Interviewer: The target is a dehydrogenase from Paenibacillus: MPRISYEEAKAKYQLWNEAEDAIATGKAYSIAGRSLTRADMDTVLMMKRKYGRIVDAYENGGRRRSRTSGFYPVDR

The starting antibody Fv, numbered sequentially along each chain, is: VH: QVQLVQSGAEVKKPGASVKVSCKASGYKFYLVDLHWVRQAPGQGLEWMGYINPPFDEIKYHQNFKDRVTMTRDTSISTAYMELSRLRSDDTAVYYCARGKLETLGDKAFHYWGQGTTVTVSS VL: DIVMSQSPSSLSASVGDRVTITCKSSQSLYDSIYNKNNLAWYQQKPGKSPKLLIYWASSLESGVPDRFSGSGSGTDFTLTISSLQPEDFATYYCQQSDSGYTFGQGTKLEIK

Folding the sequences together gives this model.
Amino acid sequence: MPRISYEEAKAKYQLWNEAEDAIATGKAYSIAGRSLTRADMDTVLMMKRKYGRIVDAYENGGRRRSRTSGFYPVDR
Amino acid sequence: QVQLVQSGAEVKKPGASVKVSCKASGYKFYLVDLHWVRQAPGQGLEWMGYINPPFDEIKYHQNFKDRVTMTRDTSISTAYMELSRLRSDDTAVYYCARGKLETLGDKAFHYWGQGTTVTVSS
Amino acid sequence: DIVMSQSPSSLSASVGDRVTITCKSSQSLYDSIYNKNNLAWYQQKPGKSPKLLIYWASSLESGVPDRFSGSGSGTDFTLTISSLQPEDFATYYCQQSDSGYTFGQGTKLEIK
Repeated sequence: MPRISYEEAKAKYQLWNEAEDAIATGKAYSIAGRSLTRADMDTVLMMKRKYGRIVDAYENGGRRRSRTSGFYPVDR
Repeated sequence: QVQLVQSGAEVKKPGASVKVSCKASGYKFYLVDLHWVRQAPGQGLEWMGYINPPFDEIKYHQNFKDRVTMTRDTSISTAYMELSRLRSDDTAVYYCARGKLETLGDKAFHYWGQGTTVTVSS
Repeated sequence: DIVMSQSPSSLSASVGDRVTITCKSSQSLYDSIYNKNNLAWYQQKPGKSPKLLIYWASSLESGVPDRFSGSGSGTDFTLTISSLQPEDFATYYCQQSDSGYTFGQGTKLEIK
């Protein structure tokens, strides 16, 4: 089991996904008091992948046979 | 409504350690940075460090980095600050403090715990 | 660390007076991403936790009376109380959050 809960992993994944969307369109974004811009895209994608893997581990581990395509999100 | 409720007063001898807790409610604990600030009697405020859960990051001020450990237990929405090798000049009120989610780029401490008095008798 | 210098260290004033407290930083606090200065002001009464008054140098925190105002940019900042009230007896701190977190030494305001 991953060290963090499904709810935490999913919420963090969504947060980093919103950051990606904002900075991809040239907007600034802020997470927990830290500013992110397009220059931070590598960090944003790394964190999105990190929490995406954790979300997949929870969803995959609970329904092995019922996973749709059997693939995991990587880069976006 | 956001609340930060800290553990009770502590009396310690020099050389001991103290672990102060800060229980958060009214928000998603794992989405917001949480800071520790202390205040010696009659003195100003001193930033000690923070935990930043979205970044999986912990930073300590250089004055404390060798003696402080900041941890969290998300299952009970509680942060901890442990200060080791206590000295008489560590006698202070210790606060936890939190930023605000709703205002992008705002780094001010909008919410504060009630403080925990730690007395180190020399 | 960015050094924060407050002045005066203490002052006494009467109810109704206009009071100003200054805060200087050793380097600019201007954040070009948000076009704001990373400077806050806090009020602390004896035995109580600090209370945020002003963030971004000039933005008033919700629930704070509008007799409190902040101004300044870069390295020089001012907190103003336009008409001092008896409940404003307290110590006031500025804080930078541009690089790390540093508080000024505090200004003790006594009401005559």

Designer: All structures and outcomes here are computed, not measured, and real binding may differ.

Interviewer: For the first round, is heavy P54->V affinity-enhancing, affinity-reducing or neutral?

Designer: Affinity-reducing, by prediction. In CDR-H2, proline rests against target L15, I31 and A32, and its backbone hydrogen-bonds to target W16. Valine touches target W16 and I31 but loses that bond, despite a new contact from heavy L104 to target Y29. Proline's rigid ring may shape the loop, and it stays.

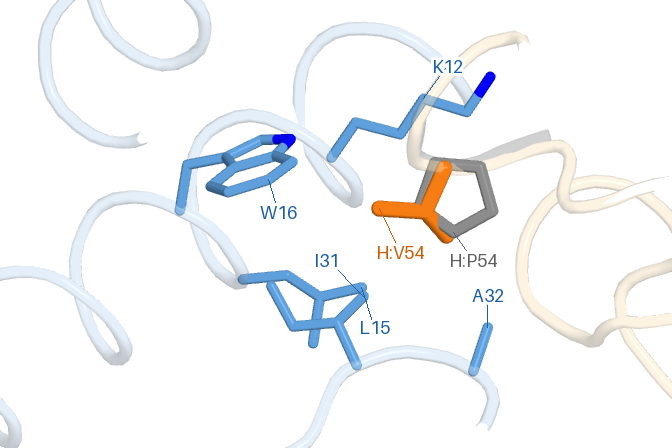
Heavy P54->V, with the old side chain gray, the new one orange, and target residues including L15, W16 and I31 blue. These views use one predicted model apiece and draw its polar contacts as dashes; the discussion ignores those that don't recur across predictions.

Interviewer: How does binding shift, if at all, with heavy F55->L?

Designer: It is predicted to shift sharply downward. This CDR-H2 phenylalanine lies against target W16 on a helix and I31, R34 and L36 on strands. The leucine variant cannot be placed reliably; perhaps a smaller side chain fails to span that patch.

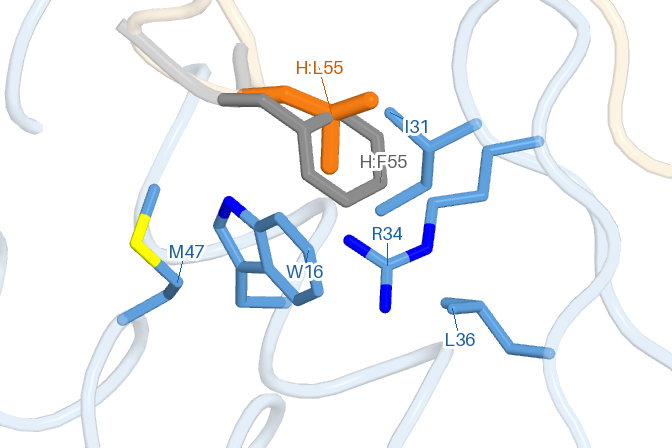
Heavy F55->L with target W16, I31, R34 and L36.

Interviewer: Will heavy L104->S let the binder engage more strongly?

Designer: Yes, more strongly in the model, so it carries forward. The CDR-H3 leucine only grazes target S30, and serine makes no lasting contact. Light Y34 moves its hydrogen bond from the target's Y29 backbone to S30. A polar residue may suit a position with so little to pack against.

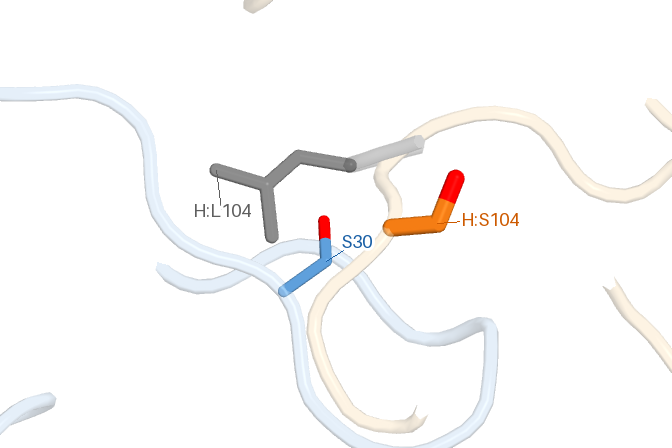
Heavy L104->S with target S30.

Interviewer: Is heavy L31->Y an upgrade over the best design so far?

Designer: No, a predicted downgrade. In CDR-H1, leucine meets target A11 and K12 on a helix, while tyrosine keeps only A11, possibly because its ring fits less well. Heavy D56 gains a salt bridge to target K12, but light Y34 leaves target A28.

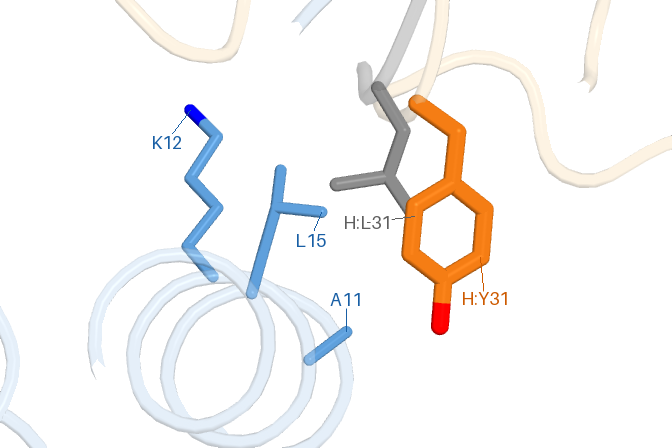
Heavy L31->Y with target A11, K12 and L15.

Interviewer: Suppose heavy P54->K is introduced. What happens?

Designer: Binding is expected to weaken greatly. Proline sits against target L15, I31 and A32, whereas lysine yields no dependable pose. As with valine, losing the ring may matter, and a charge probably suits this nonpolar patch poorly.

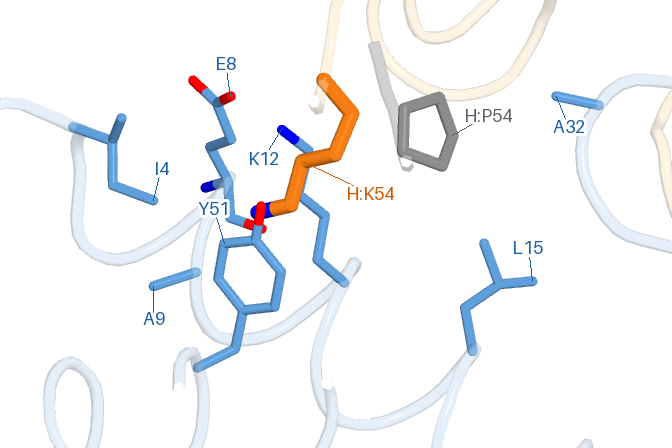
Heavy P54->K laid onto the earlier design's pose, with target K12, L15 and A32.

Interviewer: Before I order heavy D33->E, does it hurt binding?

Designer: No, it is predicted to be essentially neutral. Both acids touch target loop residue A32 from CDR-H1, so the extra length seems to add nothing. Aspartate stays.

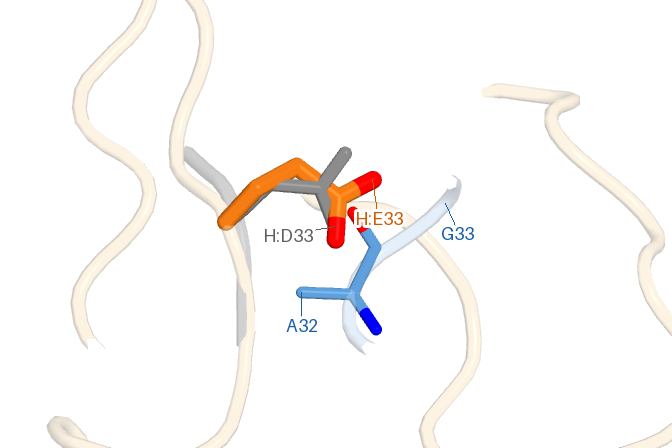
Heavy D33->E with target A32 and G33.

Interviewer: How would you categorise heavy P53->E?

Designer: As affinity-reducing in the model. This CDR-H2 proline's backbone hydrogen-bonds to target K12. Glutamate forms a salt bridge with that lysine instead, and heavy R72 no longer sits near its like charge. However, the new acid approaches target E8. That repulsion, or a looser loop, may outweigh the gains.

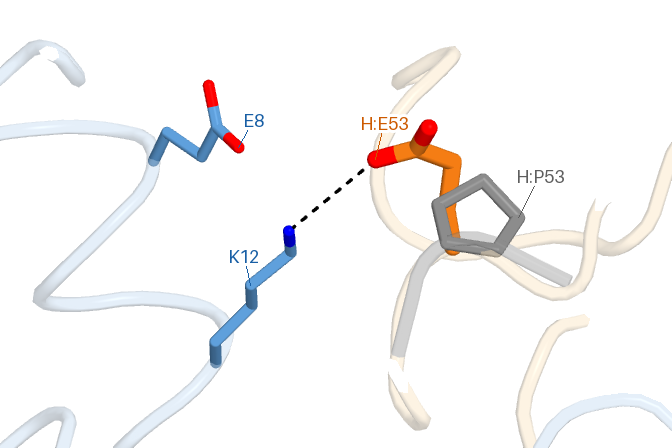
Heavy P53->E with target E8 and K12.

Interviewer: Does binding shift with heavy D56->Y?

Designer: Predicted binding falls steeply. The CDR-H2 aspartate forms a salt bridge with target K50 on a helix. Tyrosine gives no trustworthy pose, so I can only infer that the lost charge or added bulk is responsible.

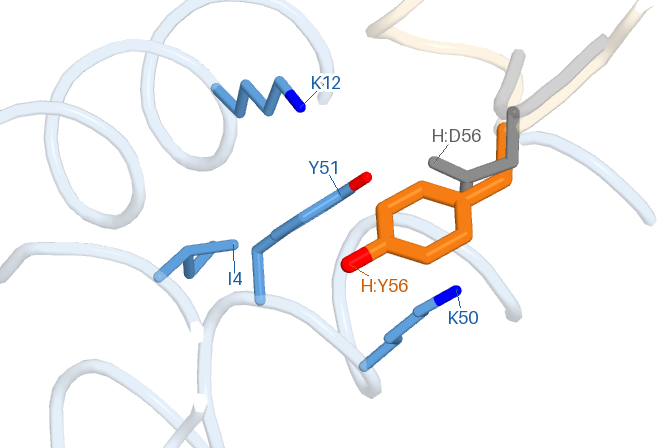
Heavy D56->Y with target K12, K50 and Y51.

Interviewer: Will heavy F55->D make the binder engage more strongly?

Designer: No, far less strongly, by prediction. Phenylalanine covers target W16, I31 and R34, while the aspartate variant finds no convincing placement. Even with an arginine nearby, a small acid seems a poor substitute for a broad ring.

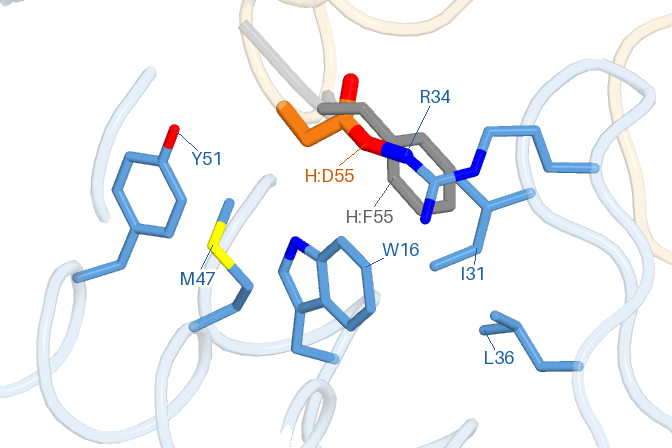
Heavy F55->D with target W16, I31 and R34.

Interviewer: Is heavy F55->Y an upgrade over the best design so far?

Designer: No, a sideways move in the model. Tyrosine keeps the contacts with target W16, I31 and R34, suggesting that the aromatic ring is what counts. Heavy Y50 adds a hydrogen bond to target R34 without clear benefit, so phenylalanine stays.

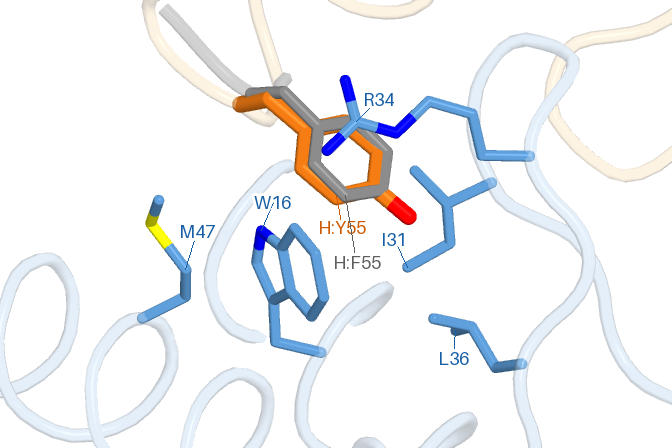
Heavy F55->Y with target W16, I31 and R34.

Interviewer: Suppose the next round brings heavy K107->L. What happens?

Designer: Binding is predicted to weaken a great deal. At this CDR-H3 position, lysine and leucine both lie against target loop residue G33, so the contacts don't explain the drop.

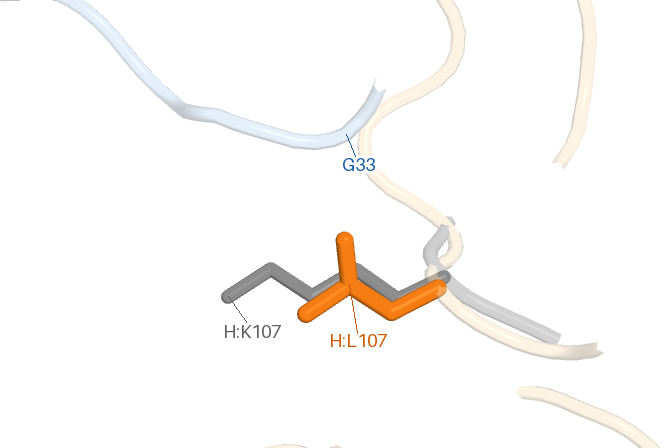
Heavy K107->L with target G33.

Interviewer: Before heavy E57->W goes on the order sheet, does it hurt?

Designer: Yes, predicted binding suffers badly. The CDR-H2 glutamate forms a salt bridge with target R34, and tryptophan leaves the pose uncertain. A large neutral ring presumably cannot replace that charge pairing.

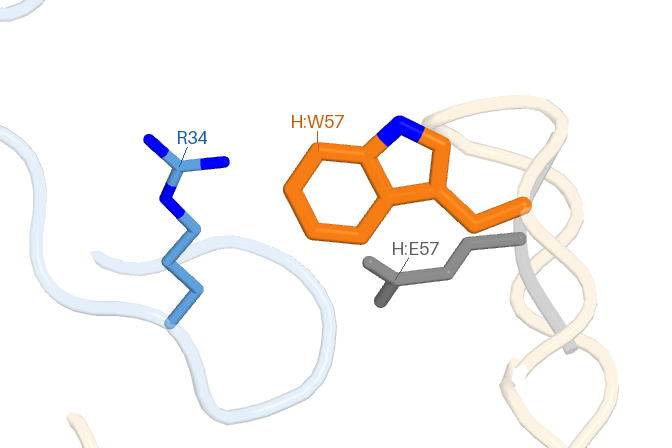
Heavy E57->W with target R34.

Interviewer: How would you categorise heavy F55->L now that heavy S104 is present?

Designer: Strongly affinity-reducing again, by prediction. This time there is a pose to read: leucine keeps target W16 and R34 but misses I31, and heavy L31 loses target K12. That fits the idea that leucine covers too little of the patch.

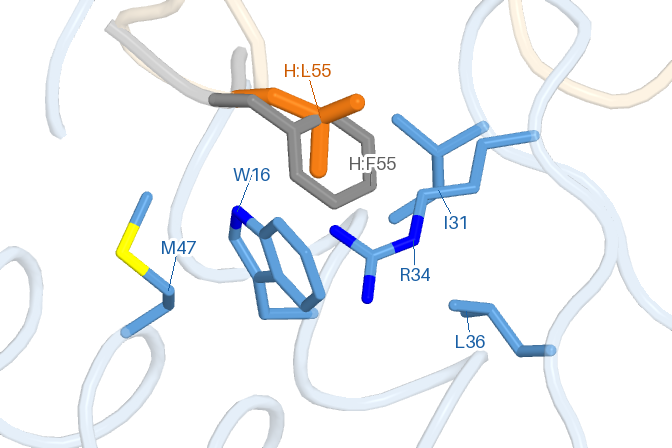
Heavy F55->L with target W16, I31, R34 and L36.

Interviewer: How does binding shift, if at all, with heavy G105->I?

Designer: Far downward in the model. The CDR-H3 glycine just brushes target S30, while isoleucine presses against it. The heavy S104 backbone gains a hydrogen bond to target S30, and light Y34 trades its own for one to the target Y29 backbone, also touching target S35. These added contacts don't explain the loss; the loop may need glycine's flexibility or small size.

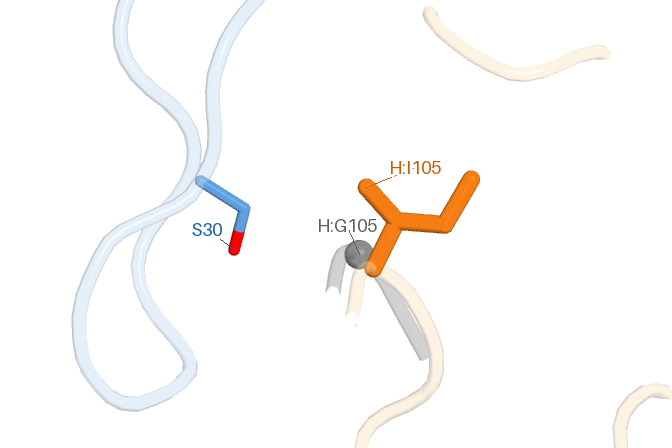
Heavy G105->I with target S30.

Interviewer: Will heavy Y50->E let the binder engage more strongly?

Designer: Yes, it is expected to, and the mutation joins heavy S104. The CDR-H2 tyrosine hardly reaches target R34, whereas glutamate forms a salt bridge with it. Heavy N52 also settles against that arginine, though positively charged heavy K59 now lies close. A second acid alongside heavy E57 plausibly outweighs the repulsion.

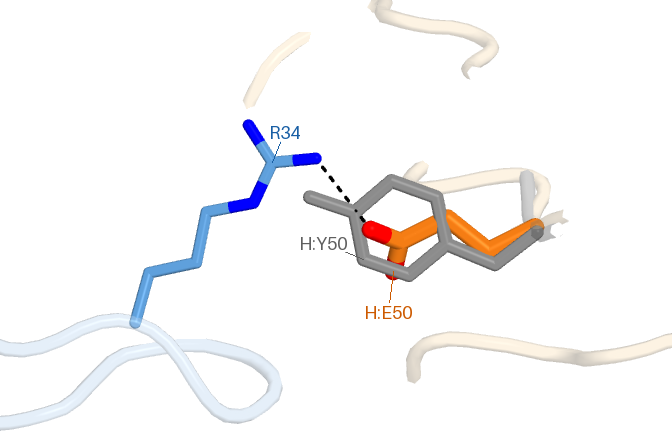
Heavy Y50->E with target R34.

Interviewer: Is heavy L101->G an upgrade over the best design so far?

Designer: Yes, a predicted upgrade, and it is kept. The CDR-H3 leucine has no stable target contact, while glycine lightly touches target A32 and G33. Target L15 also switches partners from heavy P54 to heavy L31. Removing bulk may let the loop settle closer, though such faint contacts leave the cause uncertain.

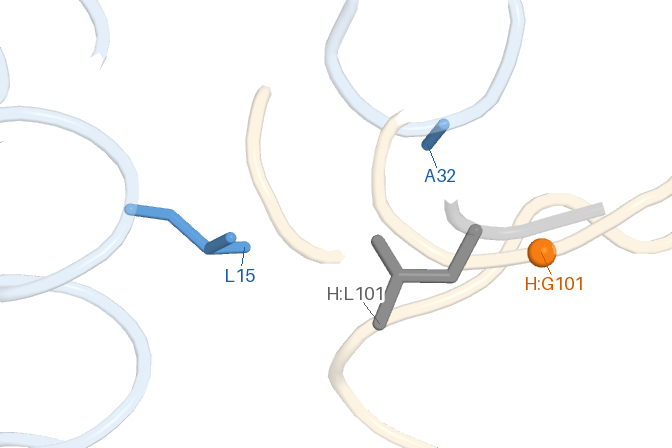
Heavy L101->G with target L15 and A32.

Interviewer: Suppose heavy F55->Y is introduced into this design. What happens?

Designer: Little change is predicted. Tyrosine holds target W16, I31 and R34 but loses L36, while light I33 picks up target A28 and S35. Either ring appears to serve, and phenylalanine stays.

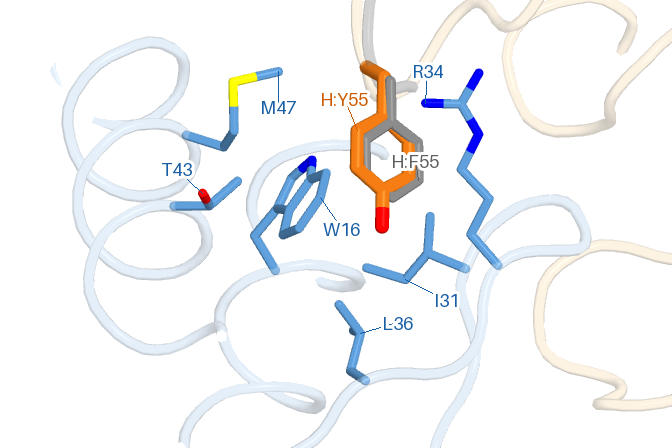
Heavy F55->Y with target W16, I31, R34 and L36.

Interviewer: Which design comes out best overall?

Designer: The one combining heavy L104->S, Y50->E and L101->G. It is predicted to bind far better than the start, with a confidently modelled interface.

Its sequence is: VH: QVQLVQSGAEVKKPGASVKVSCKASGYKFYLVDLHWVRQAPGQGLEWMGEINPPFDEIKYHQNFKDRVTMTRDTSISTAYMELSRLRSDDTAVYYCARGKGETSGDKAFHYWGQGTTVTVSS VL: DIVMSQSPSSLSASVGDRVTITCKSSQSLYDSIYNKNNLAWYQQKPGKSPKLLIYWASSLESGVPDRFSGSGSGTDFTLTISSLQPEDFATYYCQQSDSGYTFGQGTKLEIK

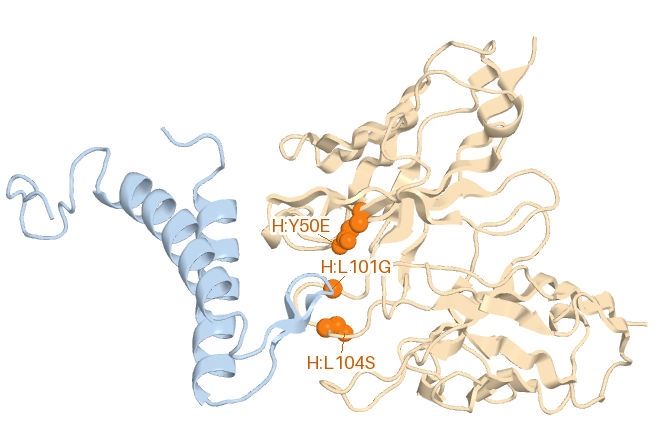
The whole final complex, with the target pale blue, the binder pale orange and side chains that differ from the start as orange spheres.

Interviewer: What does this target want from a binder?

Designer: The predictions favor an interface centred on CDR-H2. Heavy position 55 needs an aromatic ring, phenylalanine or tyrosine, across target W16, I31 and R34. Prolines are preferred at heavy 53 and 54, where the backbone hydrogen-bonds to target K12 and W16. Acids belong at heavy 50 and 57, facing target R34, and at heavy 56, facing target K50.

Around that core, they favor leucine at heavy 31 against the target helix and accept either acid at heavy 33. In CDR-H3 they prefer the small residues heavy G101, S104 and G105, along with heavy K107, whose importance the contacts leave unexplained.

They disfavor replacing the aromatic ring with leucine or aspartate, swapping salt-bridging acids for large neutral rings, adding bulk at heavy 31 or 105, and placing an acid at heavy 53 beside target E8.